The target is a bacterial acetyltransferase.

Target sequence: MSVIDEKLQRFENIIFSDVDSKVNATIEEADRYKENALSEHHEQIMDKYFDYEIKGCFEDLFQHESLDGMNFVLSMGDISIREKLYRKIVNKGGIIPTLIHPTAIVSKRAQIGNGVMILPQSIVQADAKIGDNTVITMNSTVSHASMIGCHCFISGHCIIGAYVEIEDRVHIGQGVTIVSGAVNIIGENSVLGAGSVLRNDIKPNSIYLGNPARFVKRNE

Starting nanobody binder, numbered sequentially along the chain: QVQLQESGGGLVQAGGSLRLSCAASGSISDDYRVGWYRQAPGKQRELVAHSWGSDYTKYADSVKGRFTISRDNAKNTVYLQMNSLKPEDTAVYYCNAKDWLRSGERYNYWGQGTQVTVSS

Backbone model:
Amino acid sequence: MSVIDEKLQRFENIIFSDVDSKVNATIEEADRYKENALSEHHEQIMDKYFDYEIKGCFEDLFQHESLDGMNFVLSMGDISIREKLYRKIVNKGGIIPTLIHPTAIVSKRAQIGNGVMILPQSIVQADAKIGDNTVITMNSTVSHASMIGCHCFISGHCIIGAYVEIEDRVHIGQGVTIVSGAVNIIGENSVLGAGSVLRNDIKPNSIYLGNPARFVKRNE
Amino acid sequence: QVQLQESGGGLVQAGGSLRLSCAASGSISDDYRVGWYRQAPGKQRELVAHSWGSDYTKYADSVKGRFTISRDNAKNTVYLQMNSLKPEDTAVYYCNAKDWLRSGERYNYWGQGTQVTVSS
């Protein structure tokens, strides 16, 4: 993921098709994906991305009438781009499998949606729920019975307390602590800035930051 | 697809009670988060109460102790019992059911709303 993050800032929208649902999410491990790499940037369709050959762009992919039977991995971290691509692929019958790194610890009682990425050394405890297309990056904990919606991005080294509801399209910054018993809900389309300690609910469409975290502005 | 229809709204004096009902046209299993939201004129829609599974409920601070959410899965119906009503409870109340695991508007259902007006 870290190598992906550094490179993806310039080539944010790479789709890997025809992937095995058991393969790690890192593009460095995806030799069988290199003929299926696609780029958002049309002018770069013949270039390589790391060891992967760029076979085309998103527009080429979406000219297909159907994506039935095809598997895809979304490598970018930007929530709005991930959501748009997820919806387009799934609406055309494409499959975006859930990828869980072998070092992650995911309870058998957790319920995990489609297209979820759970990166190394993360912990998902009993009765947690994680919606479609959500990314939990490395070394983050989702405590028991917490519910994370769809299209969320949980950055590294986060601790999400128990019984917390995180609605759709929420971005949790690196090193955030969400205190059990103090937080019930984090409203949709909100951002919690890196290093924050959250001790109260977040309204939808809001940006919060600090310790204790406070409202900064609307997320437009 | 699930369609939601609220009922039980109306005009009530402060201190009174109302019970809102939300009938679903399809099965709403324990995997759905069900809830009530409200929106006063000129305000953002705000959470009133959520329920998911048999064991979990959440309430907005402004309604704790006065409102109770419940569900009857056999009848595909969600209820909001509102006691000790105050003028600031005046709003359009919306029922919501969301398949938490799935993305898309077809998995996040809203009713058309029912007006609750609390007079002093």
């Amino acid at each position: 993921m870290s190598v992906i993050d550094e490179k993806l800032q310039r080539f944010e929208n790479i789709i890997f098709s025809d992937v095995d649902s058991k393969v790690n999410a890192t593009i460095e491990e995806a030799d069988r994906y290199k003929e299926n790499a696609l780029s958002e940037h049309h002018e770069q369709i013949m270039d390589k991305y790391f060891d992967y050959e760029i076979k085309g762009c998103f527009e080429d992919l979406f000219q297909h009438e159907s994506l039935d039977g095809m598997n895809f991995v979304l490598s970018m971290g930007d929530i709005s781009i991930r959501e748009k691509l997820y919806r387009k692929i799934v609406n055309k019958g494409g499959i975006i499998p859930t990828l869980i790194h072998p070092t992650a610890i995911v309870s058998k009682r957790a319920q995990i949606g489609n297209g979820v990425m759970i990166l190394p050394q993360s912990i998902v405890q009993a009765d947690a729920k994680i919606g479609d297309n959500t990314v939990i990056t490395m070394n983050s904990t989702v405590s028991h019975a917490s519910m994370i919606g769809c299209h969320c991005f949980i950055s590294g080294h986060c601790i999400i307390g128990a019984y917390v509801e995180i609605e759709d399209r929420v971005h949790i910054g690196q090193g955030v602590t969400i205190v059990s018993g103090a937080v019930n809900i984090i409203g949709e389309n909100s951002v919690l800035g890196a290093g924050s300690v959250l001790r109260n609910d977040i309204k939808p469409n809001s940006i919060y930051l600090g310790n204790p975290a406070r409202f900064v502005k609307r997320n437009e | 697809q699930v369609q939601l229809q609220e009922s039980g709204g109306g005009l009530v004096q402060a201190g009174g009670s109302l019970r809102l009902s939300c009938a679903a046209s399809g099965s709403i299993s324990d995997d759905y988060r069900v809830g009530w939201y409200r929106q006063a004129p000129g305000k953002q829609r705000e959470l009133v109460a959520h329920s998911w599974g048999s064991d979990y409920t959440k309430y907005a601070d402004s309604v704790k102790g006065r409102f109770t959410i419940s569900r009857d899965n056999a009848k595909n119906t969600v209820y909001l019992q509102m006691n000790s009503l105050k003028p600031e409870d005046t709003a359009v109340y919306y029922c919501n059911a969301k398949d938490w695991l799935r993305s898309g508007e077809r998995y996040n259902y809203w009713g058309q709303g029912t007006q609750v007006t609390v007079s002093s």

All structures and effects on binding described here are computed predictions, not laboratory measurements.

The first mutant carries Trp52→Phe in the binder's CDR2 and Lys98→Arg in CDR3. Trp52 rests against target Met147 and Glu165, while Lys98 forms a salt bridge with target Asp168. The pair is predicted to be advantageous and is carried forward. Arg98 keeps the bridge, Phe52 lies against target Lys129 and Met147, and binder Tyr56 now reaches Met147 too. The smaller ring may make room for its neighbour, though either mutation could be responsible.

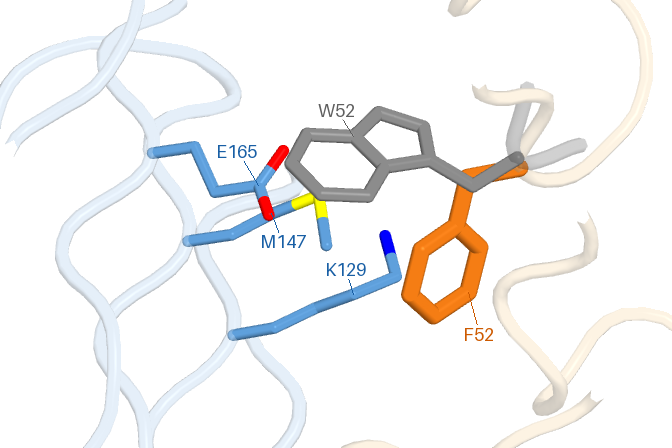
Trp52→Phe, with the old side chain gray, the new one orange, and target Lys129, Met147 and Glu165 blue. Here and below, any dashes link polar atoms that lie close in one sampled model; the discussion ignores those that don't recur across predictions.

Arg33→Tyr in CDR1 comes with Tyr56→Lys in CDR2. Arg33 bridges to target Glu165 and Glu167; Tyr56 touches target Met147 and hydrogen-bonds to Glu165. The mutant ranks far lower than the best design so far. Lys56 pairs with Glu165, but Tyr33 only grazes the glutamates, suggesting that the relocated charge cannot replace the original interactions.

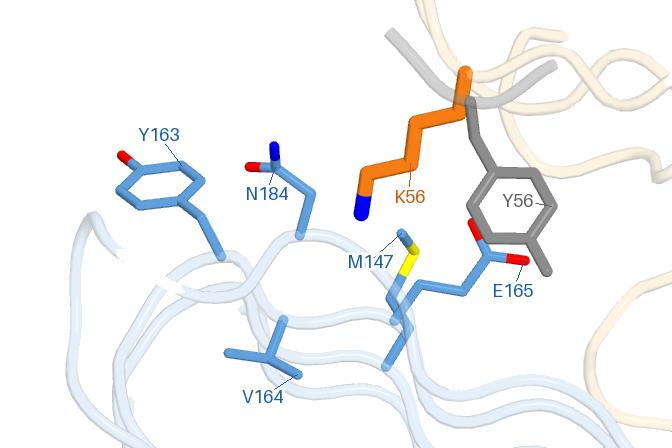
Tyr56→Lys near target Met147 and Glu165, with the old binder overlaid on the new pose.

Asp31→Glu lengthens a CDR1 residue that hydrogen-bonds to target Gln111, and Arg106→Tyr changes a CDR3 residue with no steady partner. The pair is predicted to be tolerated, ranking about level, and is not kept. Neither new residue holds a target contact, so the Gln111 bond appears dispensable.

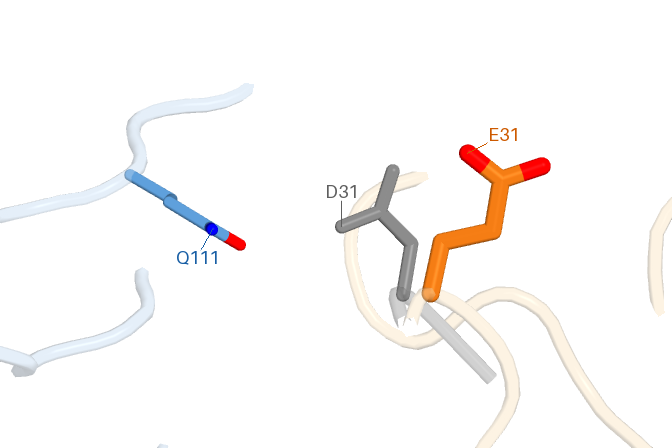
Asp31→Glu beside target Gln111.

Phe52→Lys and Lys58→Asn both alter CDR2. Phe52 touches target Lys129 and Met147, while Lys58 hydrogen-bonds to the backbone of target Tyr163 and Asn184. This mutant comes out far behind in the prediction. Lys52 lies against target Glu165, Asn58 makes little contact, and binder Tyr56 loses its partners. Uncovering the hydrophobic methionine probably contributes.

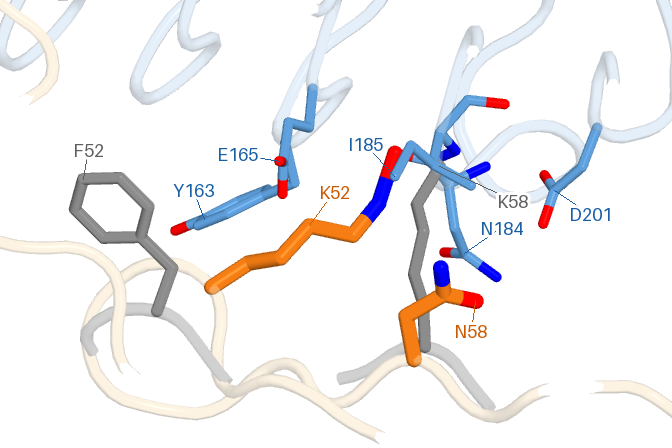
Phe52→Lys and Lys58→Asn near target Glu165 and Asn184, with the old binder overlaid on the new pose.

In CDR3, Trp100→Val accompanies Leu101→His. Trp100 covers target Met147, Ile148, Gly149 and Glu165 and hydrogen-bonds to the Ile148 backbone. Leu101 touches target Gln111 and Lys129 and shares a backbone hydrogen bond with target Asp132. The mutations are predicted to impair binding severely. No reliable pose emerges, plausibly in part because valine has neither the indole's broad face nor its hydrogen-bond donor.

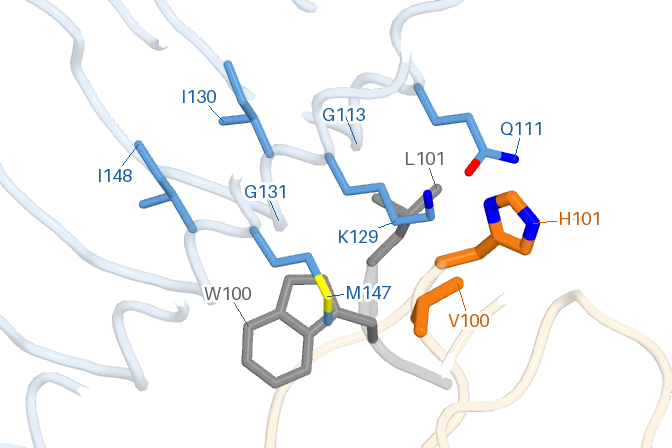
Trp100→Val and Leu101→His overlaid on the earlier pose, near target Gln111, Lys129, Met147 and Ile148.

Phe52→Glu and Leu101→Asn replace hydrophobic residues that both touch target Lys129, along with target Met147 and Gln111 respectively. The mutant ranks far lower. It cannot be placed with confidence; polar groups may be poor partners for methionine and the hydrocarbon stem of lysine.

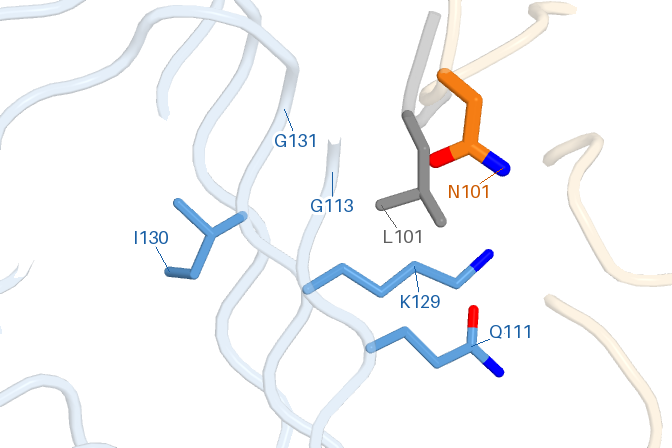
Leu101→Asn near target Gln111 and Lys129.

Asp31→Glu returns alongside Leu101→Phe, changing two neighbours of target Gln111. The prediction puts this pair far behind. Glu31 has no steady contact, while Phe101 keeps leucine's partners and adds target Ile130. Since Glu31 is tolerated in the earlier mutant, suspicion falls on the bulkier ring, although the contacts do not explain the loss.

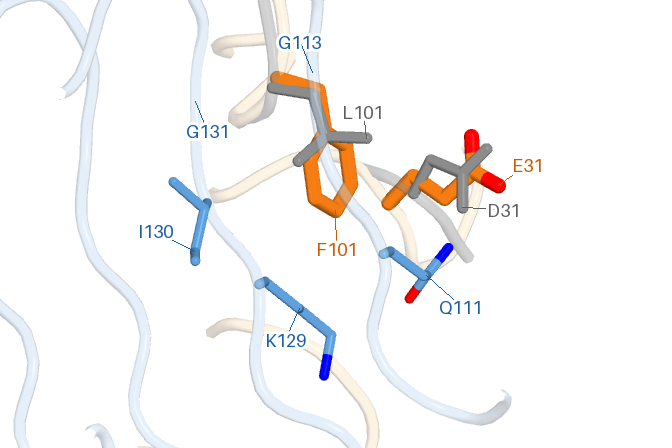
Leu101→Phe and Asp31→Glu near target Gln111, Lys129 and Ile130.

Phe52→Pro and Tyr56→Phe change both CDR2 rings that lie against target Met147. The combination is predicted to be damaging. Pro52 touches Met147 and target Glu165, while Phe56 shifts to target Tyr163. Without a hydroxyl it cannot keep tyrosine's hydrogen bond to Glu165, a likely part of the cost.

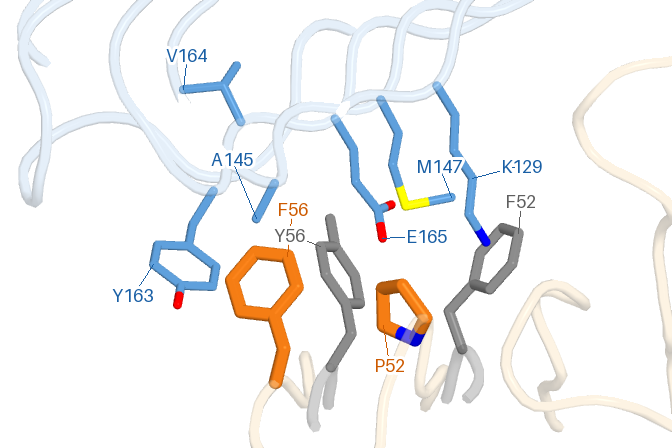
Tyr56→Phe and Phe52→Pro near target Met147, Tyr163 and Glu165.

Asp31→Ser and Tyr56→Lys replace residues hydrogen-bonded to target Gln111 and Glu165 respectively. This mutant ranks lower. Ser31 only brushes the target, and Lys56 bonds to the backbone of target Tyr163 and Asn184, apparently a poor exchange for tyrosine's contacts.

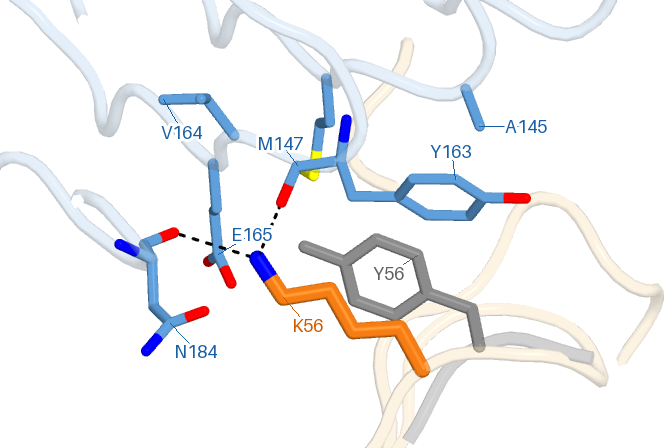
Tyr56→Lys near target Tyr163, Glu165 and Asn184.

With Phe52→Gln and Tyr56→Val, the rings contacting target Lys129, Met147 and Glu165 give way to an amide and a short branched chain. Binding is predicted to be impaired. Gln52 retains Met147, but Val56 merely skims target Tyr163 and seems too short to fill tyrosine's place.

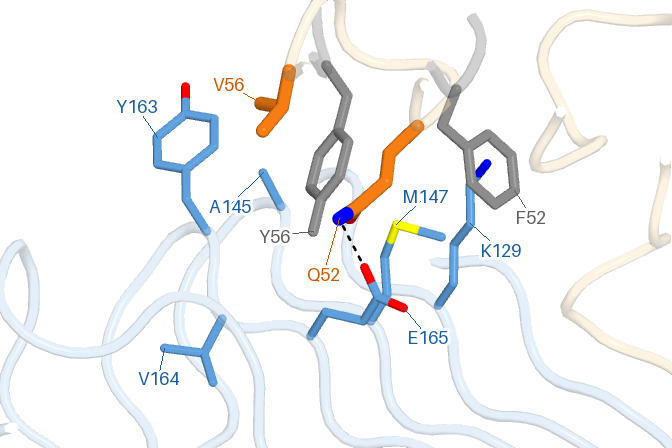
Tyr56→Val and Phe52→Gln near target Met147, Tyr163 and Glu165.

Phe52→Asp changes the ring against target Lys129 and Met147, and Lys58→Tyr the amine bonded to the backbone of target Tyr163 and Asn184. Together they rank far lower. The prediction finds no dependable pose. A carboxylate may be unwelcome beside methionine and near target Glu165, but this mutant alone cannot separate the two mutations.

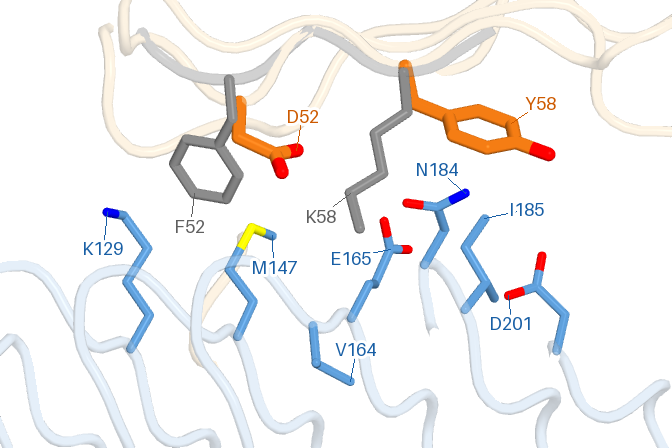
Lys58→Tyr and Phe52→Asp overlaid on the earlier pose, near target Lys129, Met147, Asn184 and Ile185.

Arg33→Tyr and Tyr56→Phe alter a salt-bridge partner and a hydrogen-bond partner of target Glu165. They are predicted to be severely damaging, leaving the binder's placement uncertain. Both mutants containing Tyr33 fall far behind, which suggests that this acidic patch needs the arginine's charge.

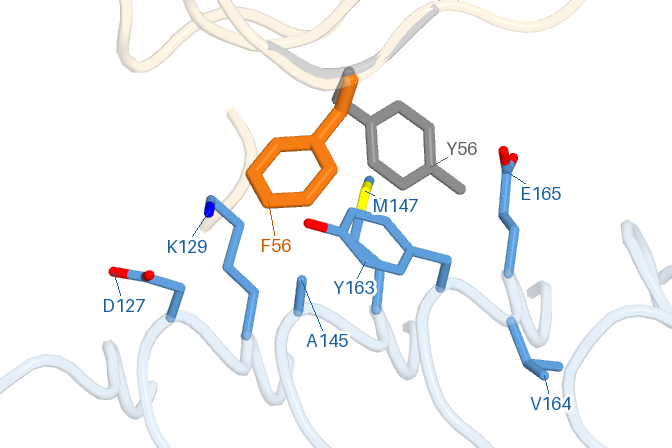
Tyr56→Phe overlaid on the earlier pose, near target Met147, Tyr163 and Glu165.

Lys58→Tyr is next paired with Glu105→Pro in CDR3. Lys58 bonds to the target backbone at Tyr163 and Asn184, whereas Glu105 has no steady partner. The mutant comes out ahead in the prediction, and both mutations join the best design so far. Tyr58 lies against target Asn184 and Ile185, Pro105 grazes target Arg87, and binder Ser103 gains a hydrogen bond to that arginine. The bond also appears in mutants that bring no gain, so ring packing or a stiffer loop is the likelier reason, though neither is isolated.

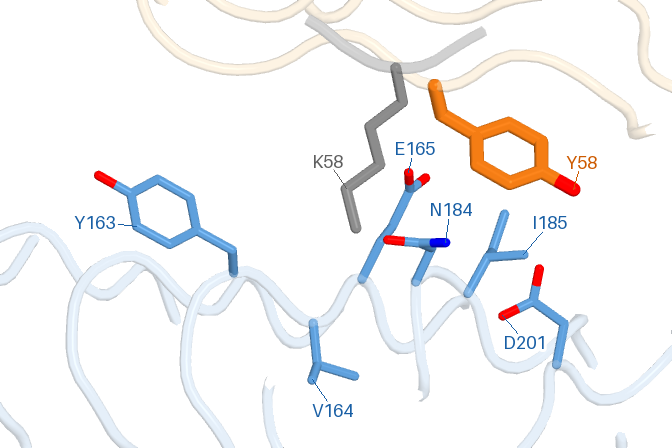
Lys58→Tyr near target Tyr163, Asn184 and Ile185.

On this background, Tyr56→Thr replaces the ring against target Met147 and Glu165, and Arg102→Ile replaces a CDR3 residue salt-bridged to target Asp132. The mutant ranks far lower and has no trustworthy pose. Isoleucine cannot pair with a carboxylate and threonine lacks tyrosine's reach, so both loops may lose their hold.

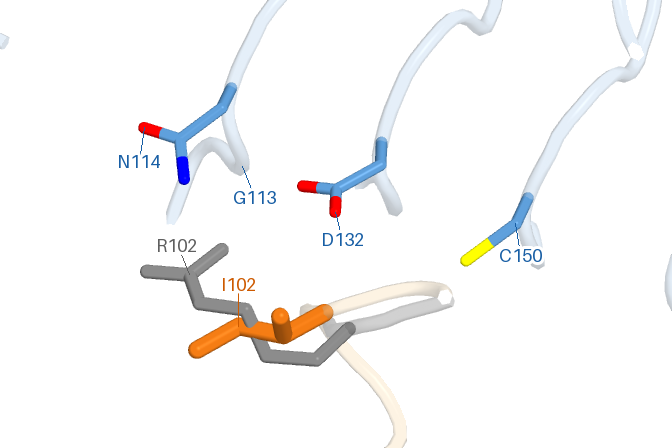
Arg102→Ile near target Asn114, Asp132 and Cys150.

Tyr56→Met changes the same neighbour of target Met147 and Glu165, while Arg98→Leu changes the partner of target Asp168. The pair is predicted to impair binding. Met56 touches Met147 and target Tyr163, and Leu98 has no lasting contact. Losing both the hydrogen bond and the salt bridge is a plausible cause.

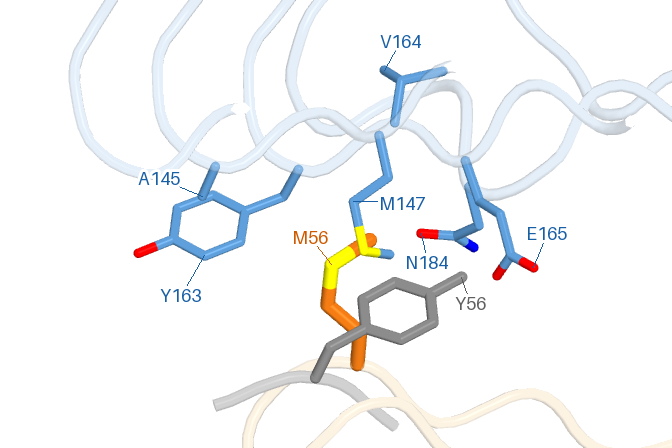
Tyr56→Met near target Met147, Tyr163 and Glu165.

Phe52→Pro and Tyr58→Asn replace one ring against target Lys129 and Met147 and another against target Asn184 and Ile185. In the prediction they come out far behind. Pro52 keeps only Met147, Asn58 scarcely reaches Asn184, and binder Tyr56 leaves Met147, suggesting that the CDR2 rings work as a connected surface.

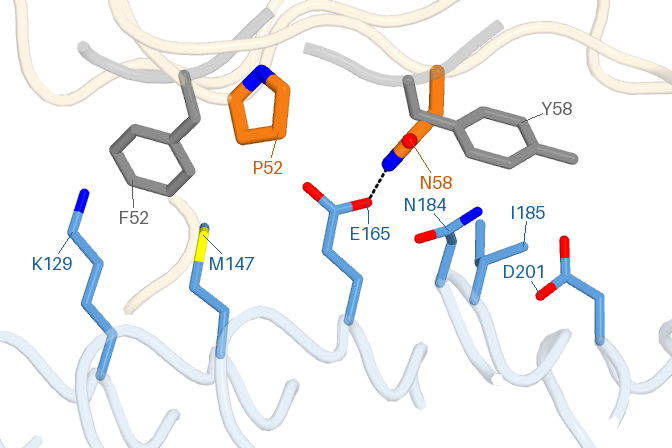
Phe52→Pro and Tyr58→Asn near target Lys129, Met147, Asn184 and Ile185.

Phe52→Trp restores the starting residue beside target Lys129 and Met147, while Tyr56→Leu replaces a partner of Met147 and target Glu165. The mutant ranks lower. Trp52 keeps phenylalanine's partners, but Leu56 touches only target Tyr163, making binder position 56 the likelier source of the loss.

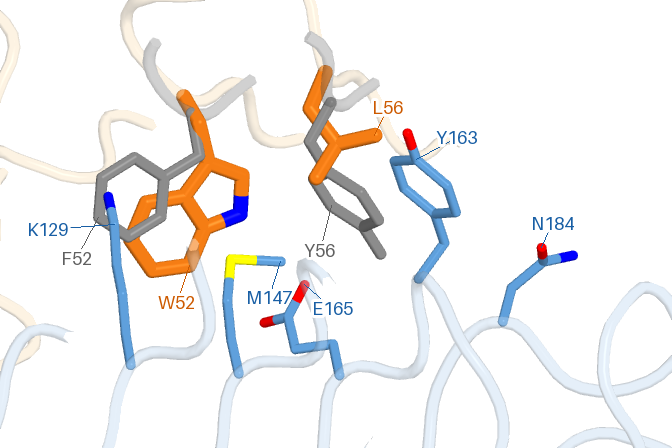
Phe52→Trp and Tyr56→Leu near target Lys129, Met147 and Tyr163.

Phe52→Trp with Tyr56→Phe keeps both of these neighbours of target Met147 aromatic. The combination is predicted to be damaging. Trp52 touches only Met147, and Phe56 again moves to target Tyr163. This supports the inference that tyrosine's hydroxyl positions the ring by bonding to target Glu165, although binder position 56 is never mutated alone.

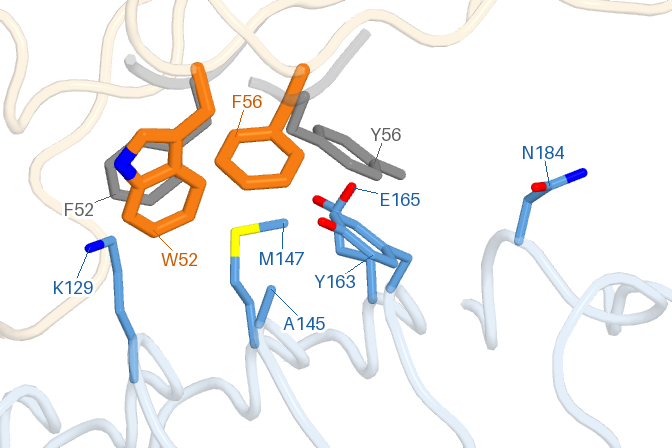
Tyr56→Phe and Phe52→Trp near target Met147, Tyr163 and Glu165.

The best design overall carries Trp52→Phe, Lys58→Tyr, Lys98→Arg and Glu105→Pro. It ranks far higher than the starting nanobody, and its interface is predicted with confidence.

Final sequence: QVQLQESGGGLVQAGGSLRLSCAASGSISDDYRVGWYRQAPGKQRELVAHSFGSDYTYYADSVKGRFTISRDNAKNTVYLQMNSLKPEDTAVYYCNARDWLRSGPRYNYWGQGTQVTVSS

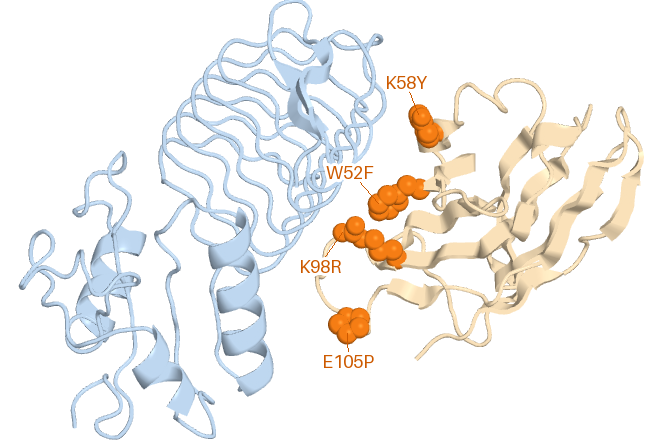
The final complex, with the target pale blue, the binder pale orange and side chains that differ from the start as orange spheres.

The predictions favor a binder that surrounds target Met147 with the rings of Phe52, Tyr56 and Trp100, extended by binder Tyr58 against target Asn184 and Ile185. Hydrogen-bond donors appear to matter too: binder Tyr56 and His50 bond to target Glu165, and binder Trp100 to the backbone of target Ile148. Around this core they favor positive charges, with binder Arg33 facing target Glu165 and Glu167, binder Arg98 facing target Asp168, and binder Arg102 facing target Asp132. In CDR3, leucine suits position 101, and the unmutated Ser103 bonds to target Arg87, Asp132 and His151.

Binder positions 31 and 106 seem more permissive, and 105 accepts proline. Because mutations come in pairs, individual effects remain inferences, but the predictions argue against polar residues or proline at binder position 52, any tested replacement of Tyr56, asparagine at 58, a small residue at 100, a polar or aromatic one at 101, and removal of the salt-bridging arginines.